# Mutating a helical minibinder against ferredoxin:thioredoxin reductase

The starting design is an 86-residue minibinder that rests two helices against its target, ferredoxin:thioredoxin reductase from Myxococcota. All structures and binding effects described here come from computation, not measurement.

Target sequence: MASEVAKAKVRKFVETYAAKGPYGLYPEAPVVESVIDGLAENLEAHGKLYCPCVPIEDALARGRELVCPCTPHHDDIARQGHCDCSLFAAKDFVVLRRPVVKDGGNGGP

Starting binder sequence: GADPSSSSSRYRIYRVIERMSSFFSYQIARMRKSGNKERMKIFVYHKLEQMFERAVRENGFSDEEERELEREMERMLEELEEAIEQ

Predicted starting complex, target first:
């Protein structure tokens, strides 16, 4: 119950932030959902949206810096296209992977 | 050829491995409490790959050093798969 309520609160925050600001969500839904789960766990246990990528003791010690949206997220998104936890990303960010080529290249330009 | 005499390079790769291992251990502990282990697996894969790519970018590792780091990451990913199957 509390974790479903906490997840709903986090999801609403995340969706509102993405809708009203310059960023979208990271384009792989399972990653985003896992970060939401971790944020919800930390919200319920510790009262704030502490980053789930950092051991909780370290996040508590650093405080506001690691409360989502974390202090460095603007700089991280500018530098690498997505925040460090991979919750938010530049709206044009695309995860590039080596293409799978089933057929040898053929034809001209 | 000439191997760059680089105790600092060996130091840097070991520090990267330690950071990845610390992250990994923390996430394994979280995963045991998770209601969705498959989602956690995807996240851990993603973060380890991200940490690998950042380390290579920031440290200028040689091809051999990149392969060493990649082997360590692959070992962690294998451990993750085994942990989920329990």
């Amino acid at each position: 119950m509390a974790s479903e309520v906490a997840k709903a609160k986090v999801r609403k925050f995340v969706e509102t932030y993405a809708a009203k600001g310059p960023y979208g969500l990271y384009p792989e839904a399972p990653v985003v959902e896992s970060v939401i789960d971790g944020l919800a766990e930390n919200l319920e246990a510790h009262g704030k949206l502490y980053c789930p990528c950092v051991p909780i003791e370290d996040a508590l010690a650093r405080g506001r810096e690691l409360v989502c949206p974390c202090t460095p997220h603007h700089d991280d998104i500018a530098r690498q296209g997505h925040c460090d936890c991979s919750l938010f990303a530049a709206k044009d960010f695309v995860v590039l992977r080596r293409p799978v080529v089933k057929d040898g290249g053929n034809g001209g330009p | 050829g000439a191997d760059p005499s680089s105790s600092s390079s060996r130091y840097r790769i070991y520090r990267v491995i330690e950071r990845m291992s610390s992250f990994f251990s923390y996430q394994i502990a979280r995963m045991r409490k998770s209601g969705n282990k498959e989602r956690m697996k995807i996240f851990v894969y993603h973060k380890l790959e991200q940490m690998f790519e950042r380390a290579v970018r920031e440290n200028g590792f040689s091809d051999e050093e990149e392969r060493e780091l990649e082997r360590e990451m692959e070992r962690m990913l294998e451990e993750l798969e085994e942990a989920i199957e329990q």

Binder helix 1 lies along the target loop around P52 to P55. Helix 2 runs from the target helix bearing S34 and D37 to the loop bearing H82, D84 and S86. Each mutant is made from the best design so far and compared with it. Mutations always refer to the binder.

## Y26H and I42T

Binder Y26 packs against target V54 and P55 and hydrogen-bonds to the I56 backbone, while binder I42 rests on target P30. Introducing Y26H and I42T is predicted to lower binding sharply. The mutant has no reliable placement on the target. Both replacements are smaller and more polar, so either may weaken hydrophobic packing.

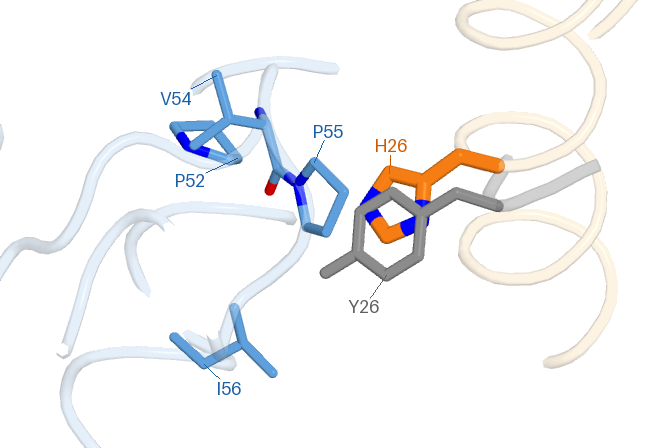
Y26H beside target P52, V54, P55 and I56, with the old side chain gray, the new one orange and target residues blue. Here and below, any dashes link polar atoms that lie close in one sampled model; the text follows the consensus of the predictions, so the two can differ.

## R30K and R39E

Binder R30 forms a salt bridge with target E41 and a hydrogen bond to the P52 backbone. Binder R39 lies over target E33 and S34 and pairs with D37. In the R30K/R39E mutant, predicted binding is greatly diminished, and no convincing pose emerges. Glutamate could be repelled by the target's acidic helix, and lysine may not reproduce arginine's hydrogen bonds.

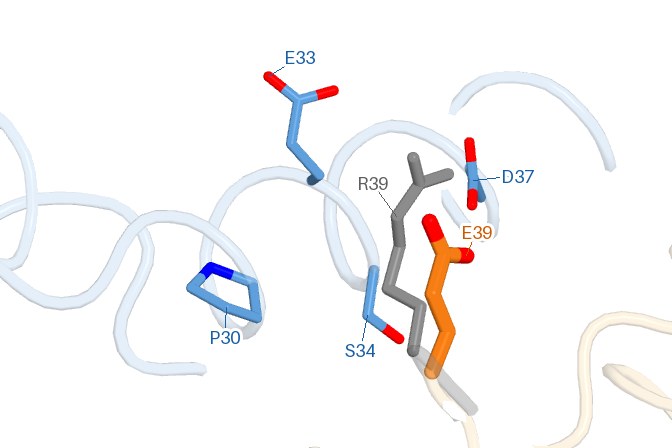
R39E, laid onto the earlier design's pose, with target P30, E33, S34 and D37.

## F23W and Q27D

Binder F23 grazes target C53, and binder Q27 hydrogen-bonds to the target P52 backbone. The F23W/Q27D pair is computed to be strongly affinity-reducing, leaving the binding mode uncertain. Aspartate is shorter than glutamine and lacks its donor group, while tryptophan may crowd the loop.

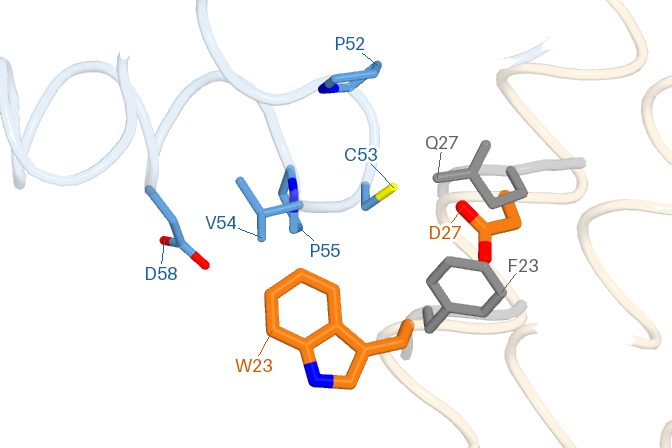
F23W and Q27D with target P52, C53, V54, P55 and D58.

## Y26L and R30L

Binder Y26 and R30 both hydrogen-bond to the target backbone, and R30 also pairs with target E41. With Y26L and R30L, predicted binding goes down steeply, and the complex cannot be modelled with confidence. Leucine side chains supply neither hydrogen bonds nor charge, which suggests that hydrophobicity alone is insufficient here.

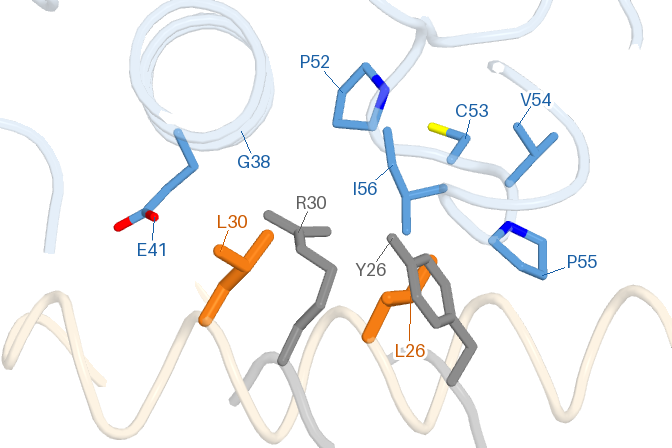
Y26L and R30L with target G38, E41 and P52 through I56.

## F23V and Q50E

Binder F23 sits at the edge of target C53, while binder Q50 packs on target H82 and hydrogen-bonds to the D84 backbone. After F23V and Q50E, the binder shows a predicted loss in affinity and no dependable pose. A negative charge near target D84 is a plausible cause, although the smaller valine may contribute.

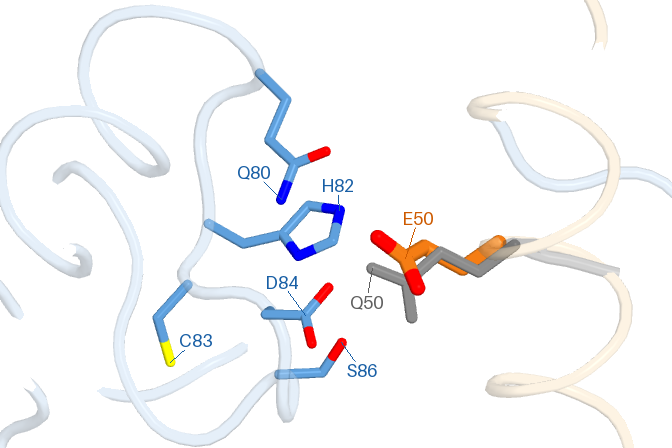
Q50E with target Q80, H82, C83, D84 and S86.

## H46N

Binder H46 packs against target Y26, V31 and S86 and hydrogen-bonds to S86. With H46N, modelled affinity improves, and this mutant becomes the best design so far.

Asparagine keeps the target V31 contact and the S86 hydrogen bond, and binder F43 gains packing on target P52. The smaller polar side chain may let helix 2 settle more comfortably.

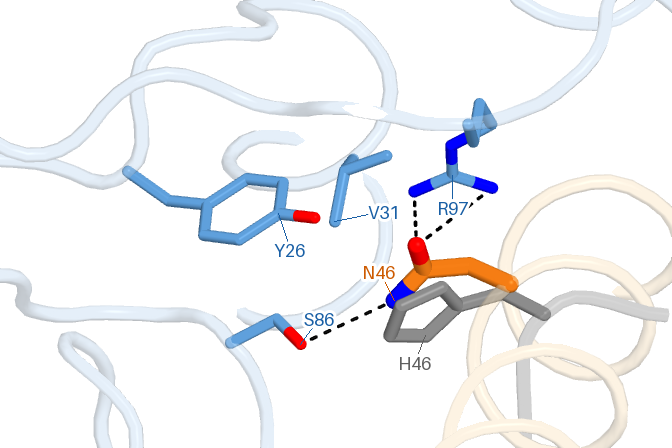
H46N with target Y26, V31, S86 and R97.

## E49D

In the H46N design, binder E49 forms a salt bridge with target R97. Introducing E49D is expected to lower binding.

Aspartate only brushes target R98 and V100. The binder shifts, losing the bridge from its R30 to target E41 and some packing by its R39 and F43. The charge is unchanged, so the shorter reach or aspartate's poorer fit in a helix may be responsible.

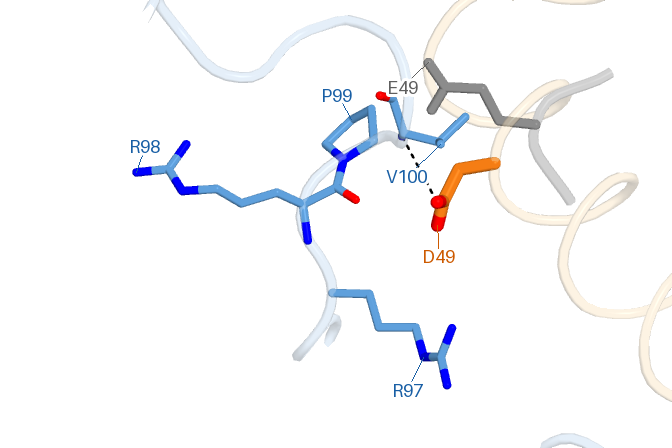
E49D with target R97, R98, P99 and V100.

## F52I and R54K

Binder F52 has no lasting target contact. Binder R54 pairs with target D84 but also sits near the like-charged R79. In the F52I/R54K mutant, predicted binding is enhanced, and both mutations are carried forward.

Neither new residue holds a steady contact in this model, and nearby packing shows both gains and losses. Relief of repulsion from target R79 may help, but the two mutations cannot be judged separately.

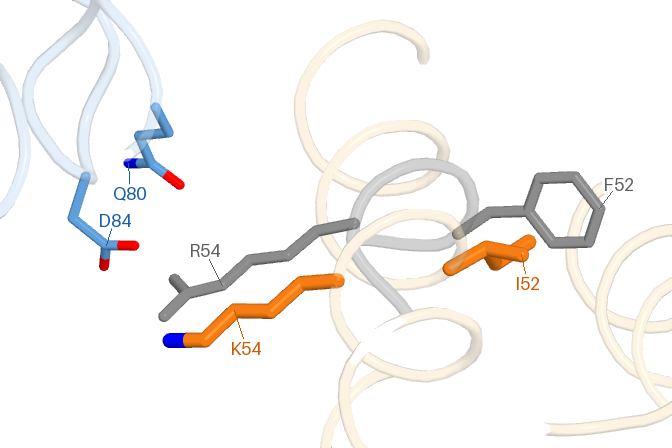
R54K and F52I with target Q80 and D84.

## S22R

Binder S22 makes no persistent contact with the target. S22R is computed to be roughly affinity-neutral and is not kept. The arginine does form a salt bridge with target D58, but such peripheral pairs may gain little over interacting with water.

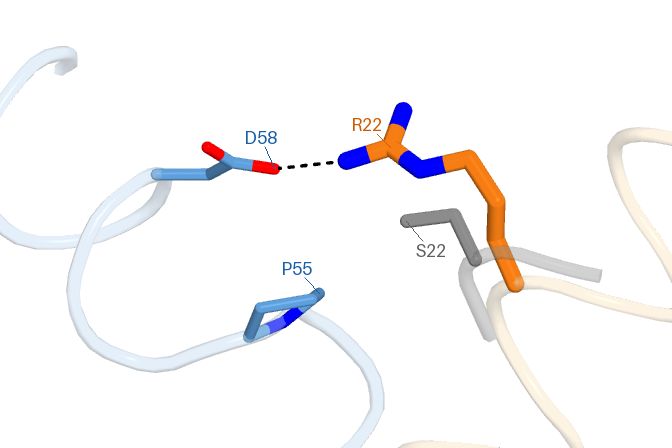
S22R with target P55 and D58.

## I42L and F43Y

Binder I42 packs on target P30, and binder F43 on target S34, V35 and C53. With I42L and F43Y, predicted binding goes down. Both replacements keep these partners, and binder R39 gains a backbone hydrogen bond to target S34, so the contacts do not explain the loss.

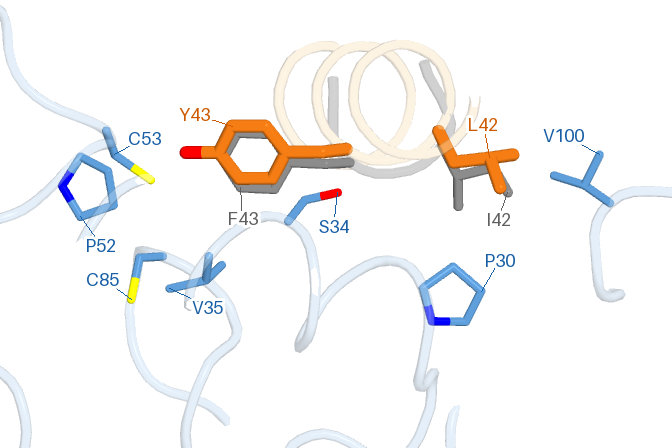
F43Y and I42L with target P30, S34, V35, P52, C53, C85 and V100.

## Q50V and E81Q

Binder Q50 now hydrogen-bonds to target Y26 and S86 and packs on H82. Binder E81, in helix 3, has no steady contact. After Q50V and E81Q, the binder shows a predicted gain in affinity, and both mutations are kept.

Valine retains only the target H82 packing. However, binder I42 gains target V31, binder F43 regains target P52, and binder N46 trades target Y26 for a hydrogen bond to S86. A compact side chain may let its neighbors fit better, though E81Q could also contribute.

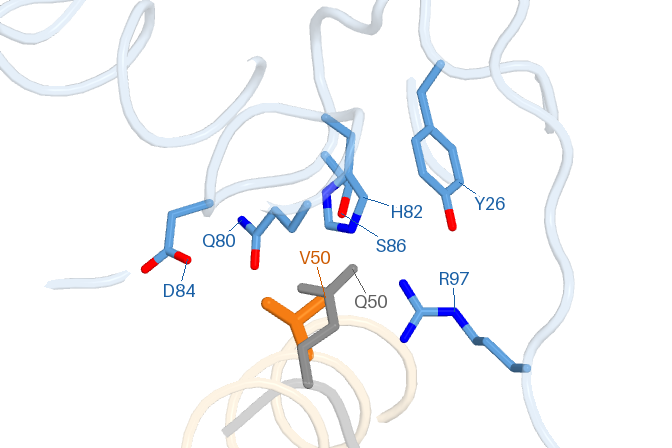
Q50V with target Y26, Q80, H82, D84, S86 and R97.

## S22R and Y45E

Binder S22 has no regular partner, whereas binder Y45 packs on target V100. With S22R and Y45E, modelled affinity worsens greatly.

Neither new residue makes steady contact, and the binder shifts, stripping packing from its I42 and F43. Since S22R alone was neutral in an earlier design, the likelier cause is the charged glutamate near a hydrophobic target residue.

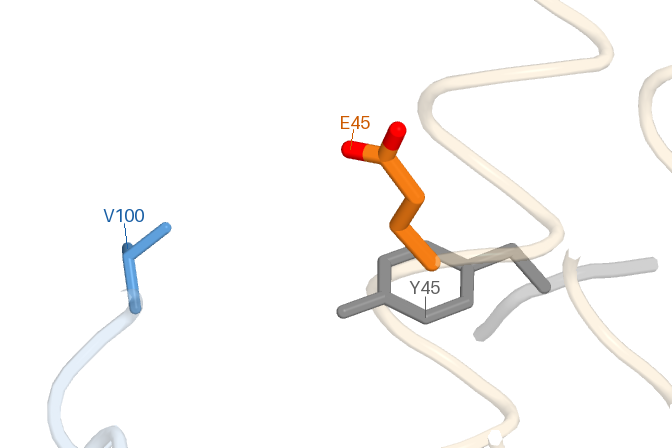
Y45E with target V100.

## R67Y and E70F

Binder R67 and E70 lie in helix 3, without stable target contacts. Introducing R67Y and E70F is predicted to lower binding substantially.

Binder F70 packs on target R98, but target R97 loses its hydrogen bond to binder N46 and its salt bridge to binder E53. The new contact may draw the target's tail away from better partners.

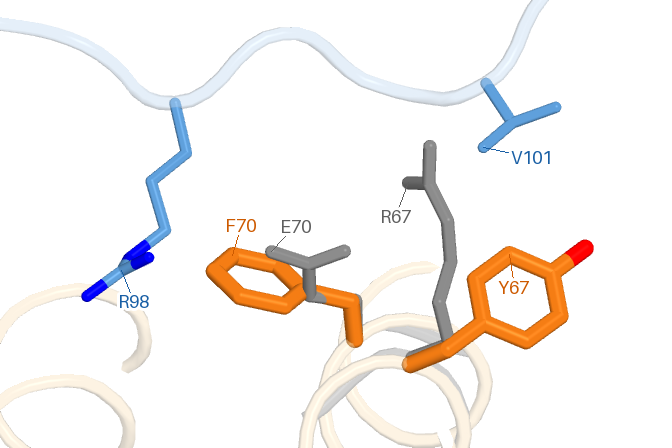
E70F and R67Y with target R98 and V101.

## R30E and V50L

Binder R30 pairs with target E41, and binder V50 packs on target H82. In the R30E/V50L mutant, predicted binding is severely diminished, with no trustworthy pose. The charge reversal probably turns attraction to target E41 into repulsion, which obscures any effect of leucine.

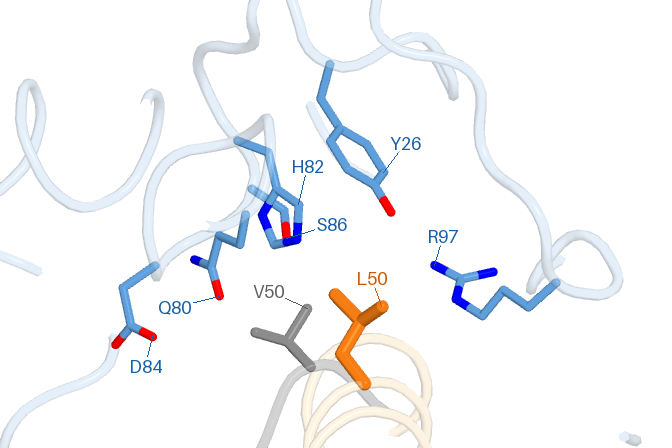
V50L with target Y26, Q80, H82, D84, S86 and R97.

## Y45V and E49F

Binder Y45 and E49 pack on target V100 and R97, respectively. The Y45V/E49F pair is computed to be about affinity-neutral and is not kept. Valine loses its contact and phenylalanine only skims target R97. Neither the ring at binder position 45 nor the charge at 49 appears essential in this design.

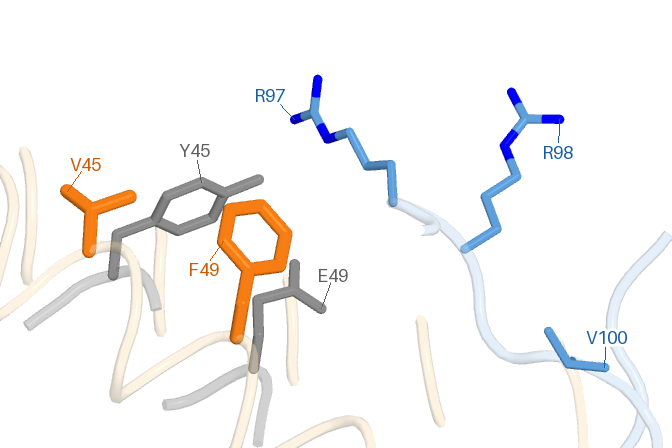
E49F and Y45V with target R97, R98 and V100.

## E70Q and M73D

Binder E70 and M73 have no consistent target contacts. With E70Q and M73D, predicted binding goes down. The replacements also stay clear of the target, though binder E49 loses its packing on target R97. Aspartate might unsettle helix 3, but the contacts offer little explanation.

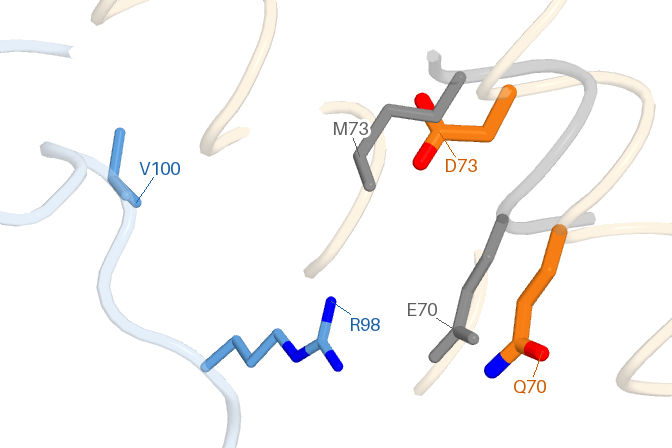
M73D and E70Q with target R98 and V100.

## The final design

The best design overall carries H46N, Q50V, F52I, R54K and E81Q. It is predicted to bind far better than the starting design, with a confidently modelled interface.

Final binder sequence: GADPSSSSSRYRIYRVIERMSSFFSYQIARMRKSGNKERMKIFVYNKLEVMIEKAVRENGFSDEEERELEREMERMLEELQEAIEQ

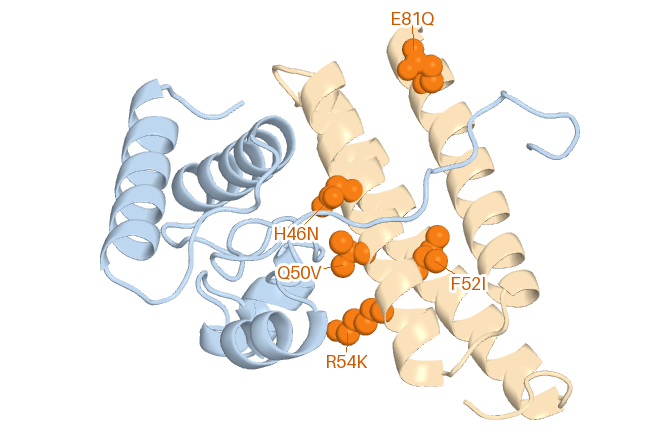
The final complex, with the target pale blue, the binder pale orange and side chains that differ from the start as orange spheres.

## What this target wants from a binder

On helix 1, the predictions favor binder Y26 and Q27 hydrogen-bonding to the backbone of the target's P52–I56 loop, with binder R30 facing target E41. On helix 2, they favor hydrophobic I42 and F43 over target P30, V31, V35 and C53, a small polar N46 beside target S86, and a compact V50 against target H82.

Complementary charges surround this center in the final model: binder R39 meets target D37, binder K47 and K54 meet target D84, and binder E53 meets target R97.

The predictions disfavor acidic residues at binder positions 27, 30, 39, 45 and 50, aspartate at 49, and aromatics at 67 and 70. Apart from E49D, these warnings come from double mutants, so the blame on any single position remains an inference.